# A minibinder against an Arcicella beta-mannanase

The binder covers a largely helical surface of a beta-mannanase from Arcicella, represented here by what may be a single domain. The site mixes aromatic and aliphatic side chains with charged ones, and loops run alongside its helices. The binder is a helical miniprotein of 74 residues.

Target sequence: MNVYIIVEMQETDTVFEKLNVEKISMDKFLTERKLSVNYDQEKILNSLYTELSRKKNDVLIRYYHDIDSLVNLSNKLKENNHRLHTVFIPSPQQLLIRKEEELEFTRKHANWASFSASQIEEGYQEWIKIYEKIKQELPKYAIEVKEV

Starting binder: SIYFYLKFLRFMAERYNASDEEKDFIDRSIQYYRAGEEKKLRDLLKEVIRKKEEVSEAMYRIAKIVLNYLDEQQ

Here is the predicted structure of the unmutated complex.
């Protein structure tokens, strides 16, 4: 079985809609099982692995995780002759579009005094660096990274 | 997009050492929104708004913004 992961930034991700594979929404998965990403990271990994072991076809997951969690999942899948095949990440161009949407949203709504335009800019530059690190590191574990 | 707003806030919450309560509120809002659990999301946001004096200013403001956005989508 091949597992595909989307680190998704939009509800209408066309990769998720167009792939003819079995699909798992992590947000529904977590909500149904009453799991918290802050408190239950090991339980999430074990529960997800159990769900994946029941599948007979290739699977696509909407997932937000760090590199260590992705590598741990990959290692667990290999134990049963499965593989984490591809992780899809936002392209820099997609992140720039989303940054401009956030700046526009900030201009239109009452200032909650949390973040300035320069803090938003810095935050998005850090997000780009995180995705570039994923693109550099995951291929070392035979995991393909594609920008979407 | 309100999803992107919440994801960005979650990223910034981690970067600026927001409280566990603040991070959990943002995470639950994202989960309910993405899961299509609009009633649970609205109930969460209204509870935070009602507890104005018990929650952080950031939580109160975020709840007001998200609830107003949801109302505008109707």
């Amino acid at each position: 079985m091949n597992v595909y992961i989307i680190v998704e930034m939009q509800e209408t991700d066309t990769v998720f809609e167009k792939l003819n594979v079995e699909k798992i929404s992590m947000d529904k998965f977590l909500t149904e099982r009453k799991l918290s990403v802050n408190y239950d990271q090991e339980k999430i990994l074990n529960s997800l692995y159990t769900e994946l072991s029941r599948k007979k076809n290739d699977v696509l997951i909407r997932y937000y995780h760090d590199i260590d969690s992705l590598v741990n999942l990959s290692n667990k899948l290999k134990e049963n002759n499965h593989r984490l095949h591809t992780v899809f990440i936002p392209s820099p161009q997609q992140l720039l579009i989303r940054k401009e949407e956030e700046l526009e949203f900030t201009r239109k709504h009452a200032n909650w005094a949390s973040f300035s335009a320069s803090q938003i800019e810095e935050g998005y530059q850090e997000w780009i660096k995180i995705y570039e690190k994923i693109k550099q590191e995951l291929p070392k574990y035979a995991i393909e990274v594609k920008e979407v | 997009s309100i999803y992107f707003y919440l994801k960005f806030l979650r990223f910034m919450a981690e970067r600026y050492n927001a409280s566990d309560e603040e991070k959990d509120f943002i995470d639950r809002s994202i989960q309910y929104y993405r899961a299509g659990e609009e009633k649970k999301l609205r109930d969460l946001l209204k509870e935070v708004i009602r507890k104005k004096e018990e929650v952080s200013e950031a939580m109160y403001r975020i709840a007001k913004i998200v609830l107003n956005y949801l109302d505008e989508q109707q």

All structures and effects described here come from a structural model, so they are plausible predictions that no experiment has checked. Each step mutates the incumbent, the best design so far, and is judged against it.

## Helix 1 and its surroundings

Step 1 changes binder Phe8 to Trp, Arg10 to His and Ala35 to Asn. Phe8, in helix 1, sits among the target's Glu102, Ile120, Gly123, Tyr124 and Trp127. Arg10 hydrogen-bonds to target Asn38, and Ala35, in helix 2, rests on target Asp27 and Lys28. The combination is predicted to be deleterious, and the model cannot place the variant reliably. Tryptophan may overfill the space around Phe8, but the three mutations cannot be separated.

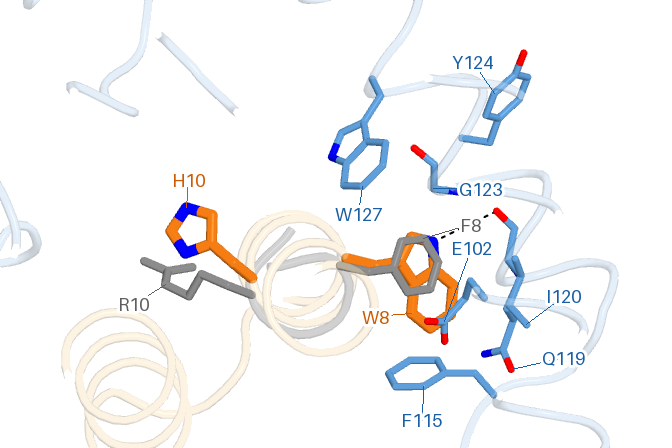
Phe8 to Trp and Arg10 to His near target Ile120, Tyr124 and Trp127, with old side chains gray, new ones orange and target residues blue. Throughout, dashed lines are the polar contacts of just the one model drawn; the discussion ignores those that don't recur across predictions.

Step 2 takes Lys64 to Leu, at a helix 4 position with no consistent target contact. The predicted effect is neutral. Leucine finds no partner either, which probably explains the indifference, although binder Arg15 now leans on target Glu126.

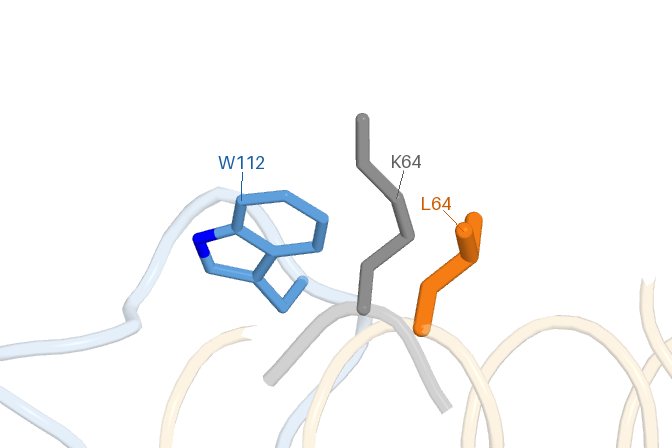
Lys64 to Leu, shown with target Trp112.

In step 3, Tyr3 goes to Arg, Arg10 to Asp and Arg15 to Glu, all in helix 1. Tyr3 lies against target Met9, Arg10 bonds to target Asn38, and Arg15 forms a salt bridge with target Glu122. By the model, this variant is less likely to bind, and its placement is uncertain. A carboxylate facing Glu122 is a plausible cause, though only one of several.

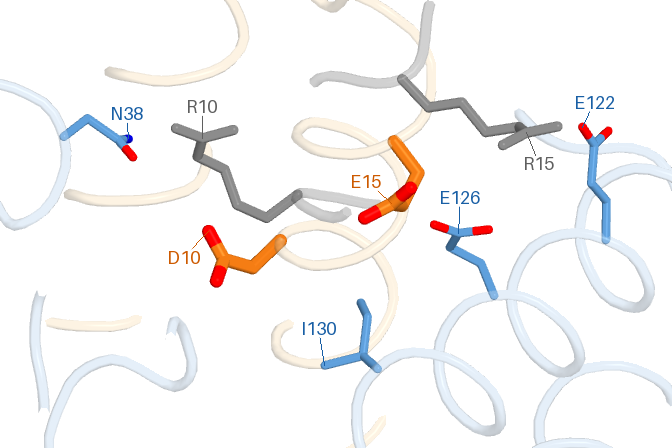
Arg15 to Glu and Arg10 to Asp, with target Asn38, Glu122 and Glu126.

Step 4 combines Phe4 to Tyr, Asp27 to Leu and Ile65 to Leu. Phe4 touches the target's Arg98 and Trp127, the binder's Asp27 meets target Val37 and hydrogen-bonds to Asn38, and Ile65 reaches from helix 4 to target Phe105 and Trp112. These mutations are predicted to be deleterious together, leaving no dependable complex. Leucine cannot reproduce the aspartate's hydrogen bond, and the tyrosine hydroxyl may be awkward to bury.

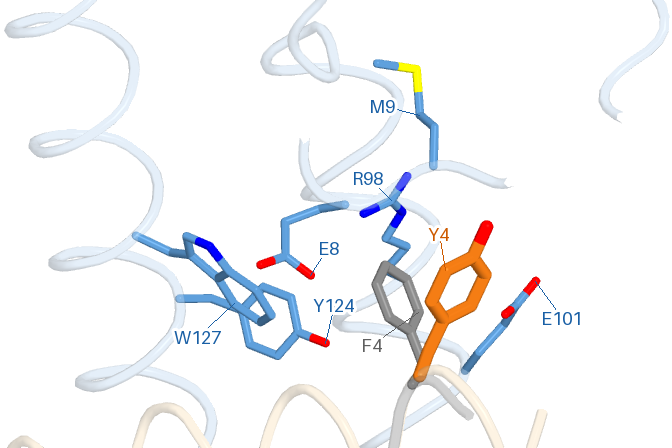
Phe4 to Tyr among target Met9, Arg98, Tyr124 and Trp127.

## Helix 2 and the target's Asp27 to Asn38 stretch

Step 5 brings Ser1 to Lys, Arg34 to Tyr and Lys40 to Gln. Arg34 lies on target Asp27, close to the like charge of target Arg62. Ser1 grazes target Gln10 and Glu101, and Lys40, in helix 3, grazes target Thr31. The set is predicted to be neutral. Tyr34 packs against both Asp27 and Arg62, Lys1 brushes Glu101 and Phe105, and Gln40 makes no lasting contact. Any relief from repulsion may be offset elsewhere, since binder Gln31 leaves target Leu30.

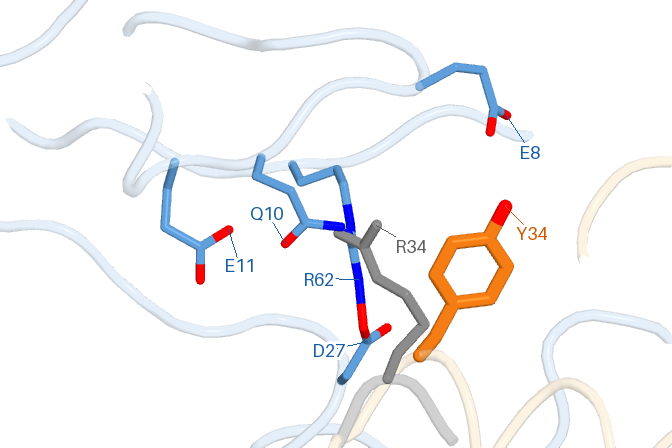
Arg34 to Tyr beside target Glu8, Glu11, Asp27 and Arg62.

Step 6 mutates Arg15 to Ala, Gln31 to Glu and Glu37 to Met. Arg15 pairs with target Glu122, Gln31 rests on target Leu30, and Glu37, in a loop, skims target Thr31. The model rates the variant less likely to bind and gives it no trustworthy position. Alanine cannot keep the salt bridge, and Glu31 would add negative charge near the target's Asp27. Either could contribute.

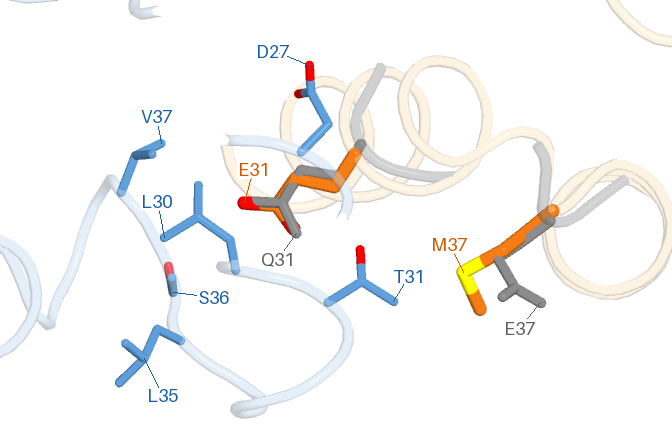
Gln31 to Glu and Glu37 to Met, with the variant laid onto the earlier design's pose near target Asp27, Leu30 and Thr31.

Step 7 is Ile30 to Leu, where the isoleucine only just reaches target Asp27. The prediction is neutral. Leu30 holds no steady contact, while the neighboring Gln31 gains packing on target Asp27 and a hydrogen bond to target Thr31. Position 30 seems too peripheral for this swap to matter.

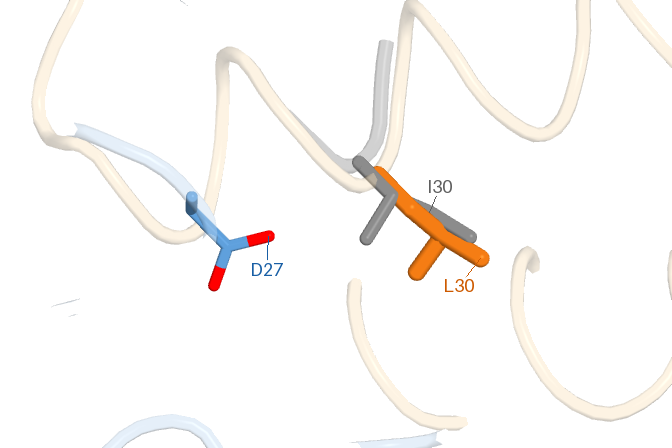
Ile30 to Leu next to target Asp27.

Step 8 changes Lys23 to Ser. The lysine, in helix 2, has only a glancing contact with target Asn38. This mutation is predicted to be deleterious, and no convincing binding mode emerges. So faint a contact does not explain the result, though serine is a poorer helix former and might loosen this segment.

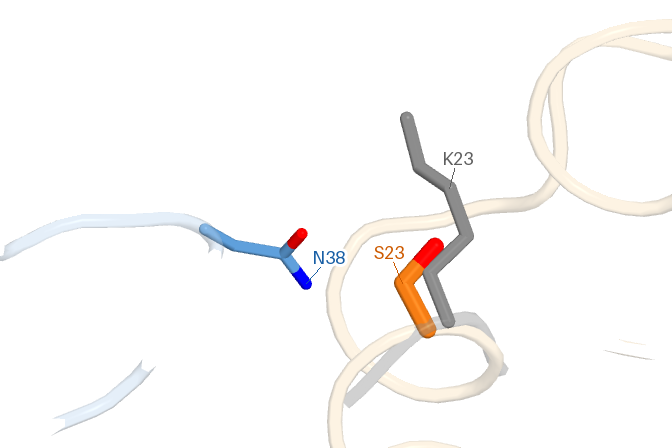
Lys23 to Ser beside target Asn38.

## The aromatic face of helix 1

Step 9 joins Tyr5 to Trp, Leu9 to Met and Lys23 to Thr. Tyr5 lies on the target's Phe105 and Trp112, Leu9 on its Phe115, and Lys23 at the fringe of its Asn38. By the model, binding is about as likely as before. Trp5 keeps Phe105 and trades Trp112 for packing and a hydrogen bond with Glu102, while Met9 and Thr23 keep the old partners. Threonine is also a modest helix former, so helix preference is a doubtful explanation for the serine result.

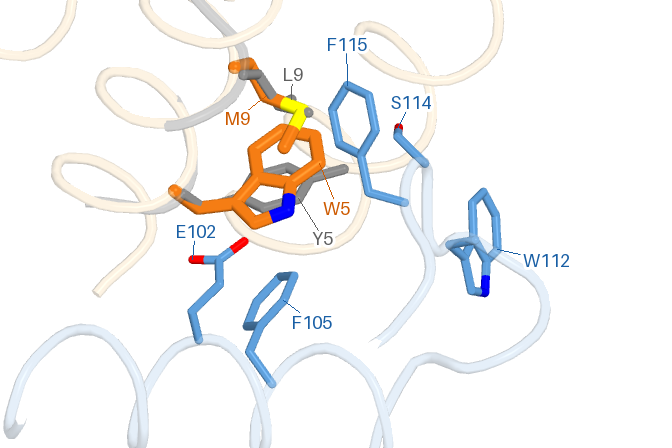
Tyr5 to Trp and Leu9 to Met, with target Glu102, Phe105, Trp112 and Phe115.

In step 10, Lys7, which lies along target Trp127, goes to Phe. The change comes out neutral in the prediction. The ring keeps Trp127 and adds target Met9, suggesting that the lysine's aliphatic stem already supplies what this spot needs.

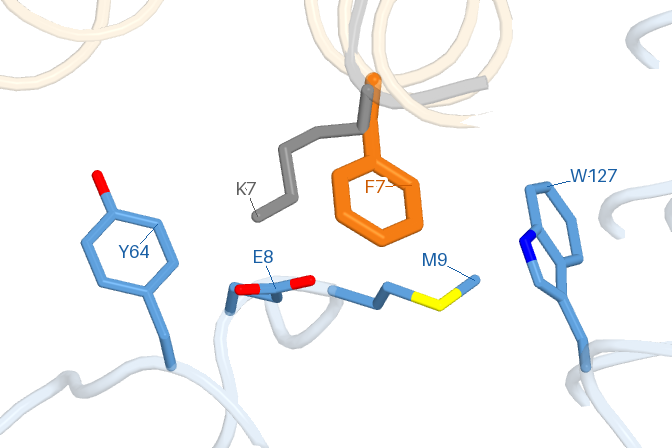
Lys7 to Phe near target Met9 and Trp127.

Step 11 takes Phe4 to Leu, replacing the ring that touches target Arg98 and Trp127. The variant is predicted to be neither more nor less likely to bind. Leu4 retains only Arg98, and binder Arg10 loses its bond to target Asn38. New hydrogen bonds, from binder Tyr5 to target Ser114 and from the backbone of binder Asp20 to Asn38, may compensate.

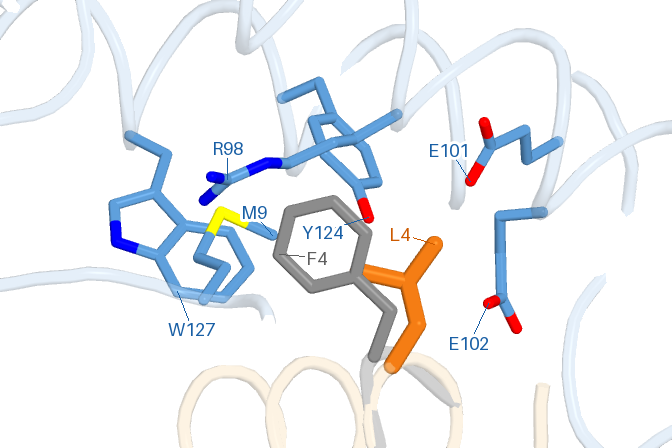
Phe4 to Leu, with target Met9, Arg98 and Trp127.

Step 12 makes three mutations: Phe11 to Asn, Arg15 to Lys and Tyr32 to Leu. Phe11 spreads over the target's Gly123, Glu126, Trp127 and Ile130. Arg15 pairs with target Glu122, and Tyr32, in helix 2, covers target Thr31. The predicted effect is deleterious, with no well-defined complex. A polar asparagine would cover that largely nonpolar patch poorly, but the other mutations may share the blame.

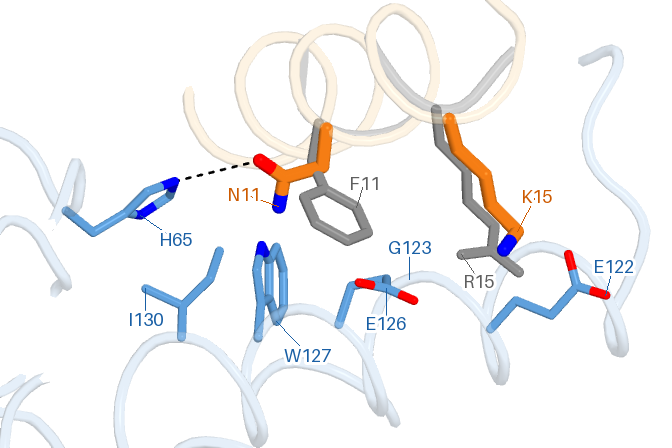
Phe11 to Asn and Arg15 to Lys, facing target Glu122, Glu126, Trp127 and Ile130.

Step 13 changes Phe11 to Ile alone, on the same patch from target Gly123 to Ile130. This is predicted to be beneficial, and the variant becomes the incumbent. Ile11 keeps only Glu126 and Trp127. Elsewhere, binder Tyr3 gains a hydrogen bond to target Glu8 and Gln31 engages target Asp27 and Thr31, while Arg10 lets go of target Asn38. Perhaps a smaller side chain that is still hydrophobic lets the helix settle better.

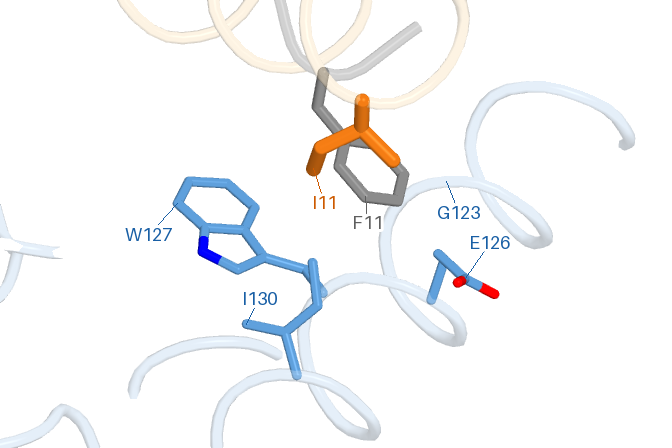
Phe11 to Ile against target Gly123, Glu126, Trp127 and Ile130.

## The flanks of the interface

Step 14 adds Tyr3 to Arg, Arg34 to Leu and Ile65 to Leu to the Ile11 design. Here Tyr3 packs and hydrogen-bonds with target Glu8, Arg34 forms salt bridges with target Glu8 and Asp27, and Ile65 scarcely reaches target Ser114. The result is less likely to bind, by the model. Arg3 bonds to the backbone of target Met9 and touches Gln10, but sits near the positive Arg62. Leu34 packs on target Asp27 and Tyr64, and Leu65 on target Phe105 and Trp112. The added packing apparently fails to repay the lost polar pairings.

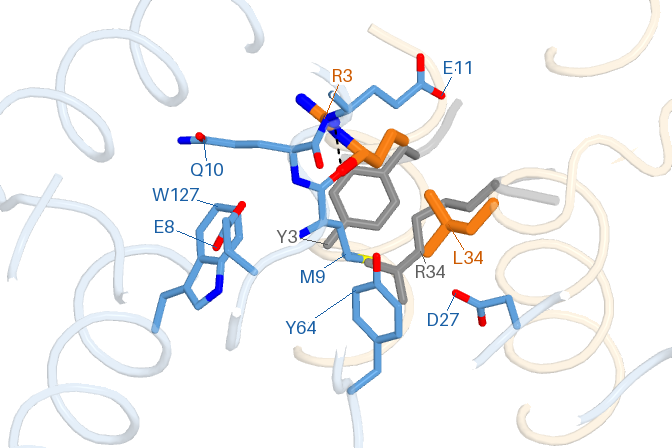
Arg34 to Leu and Tyr3 to Arg, with target Glu8, Met9, Gln10, Asp27 and Tyr64.

Step 15 is Arg15 to Glu by itself. In the incumbent, this arginine's salt bridge goes to target Glu126. The mutation is predicted to be strongly deleterious, and the model no longer settles on a complex. Charge reversal probably turns attraction into repulsion beside the target's Glu122 and Glu126. Every variant lacking Arg15 fares worse, but only this one isolates the position.

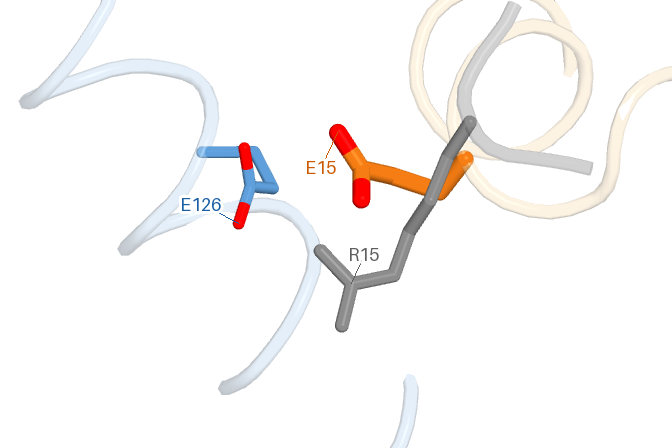
Arg15 to Glu opposite target Glu126.

Step 16 changes Ser1 to Pro, Tyr16 to Phe and Ala58 to Leu. The backbone of Ser1 hydrogen-bonds to target Glu102, while Tyr16 in helix 1 and Ala58 in helix 4 have no stable target contact in the incumbent. By the model, the variant is much more likely to bind, and it takes over as incumbent. Pro1 packs on target Glu102 and Phe105, Phe16 on Phe115, Gln119 and Glu122, and Leu58 on Ala113 and Phe115. Binder Phe4 and Tyr5 also gain target Thr106, and Arg15 gives up its bridge to Glu126 but pairs with Glu122. Wider nonpolar coverage, especially around Phe115, is a likely reason, though no mutation can be credited alone.

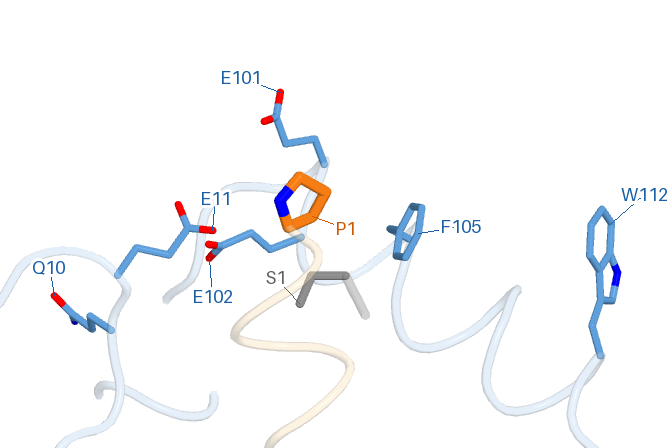
Ser1 to Pro near target Glu101, Glu102 and Phe105.

## The interface as a whole

The best design carries Ser1 to Pro, Phe11 to Ile, Tyr16 to Phe and Ala58 to Leu. It is predicted to be far more likely to bind than the starting design, and its interface is modelled with confidence.

Final binder: PIYFYLKFLRIMAERFNASDEEKDFIDRSIQYYRAGEEKKLRDLLKEVIRKKEEVSELMYRIAKIVLNYLDEQQ

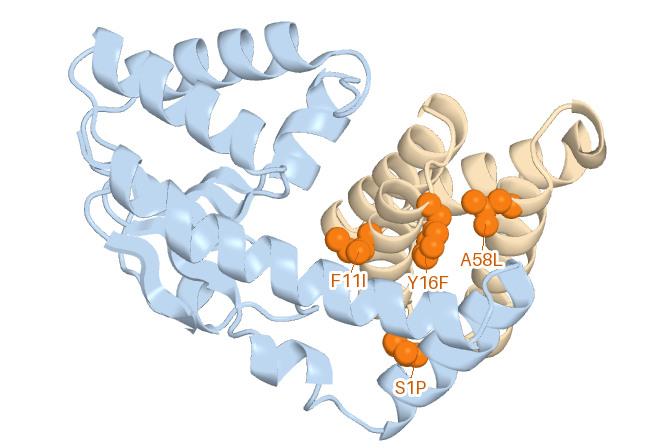
The final complex, with the target pale blue, the binder pale orange and side chains that differ from the start as orange spheres.

The predictions favor a hydrophobic face on helix 1. Binder Phe4 and Phe8 meet the target's Thr106, Tyr124 and Trp127, and Tyr5 lies along its Phe105 and His109. Position 11 does better with isoleucine than phenylalanine, whereas positions 4, 5, 7 and 9 tolerate some other nonpolar side chains. Target Phe115 is best covered by a nonpolar cluster of binder Leu9, Met12, Phe16 and Leu58, with Pro1 covering target Phe105 at the other end of helix 1.

Around that face, the predictions favor complementary polar groups: arginine at 15 for target Glu122 and Glu126 and, less certainly, Tyr3 and Arg34 for target Glu8 and binder Asp27 for target Asn38. The clearest thing to avoid is an acid at position 15, followed by serine at 23. Tryptophan at 8, asparagine at 11, arginine at 3 and leucine at 27 or 34 also deserve caution, although they appear only in combination with other mutations.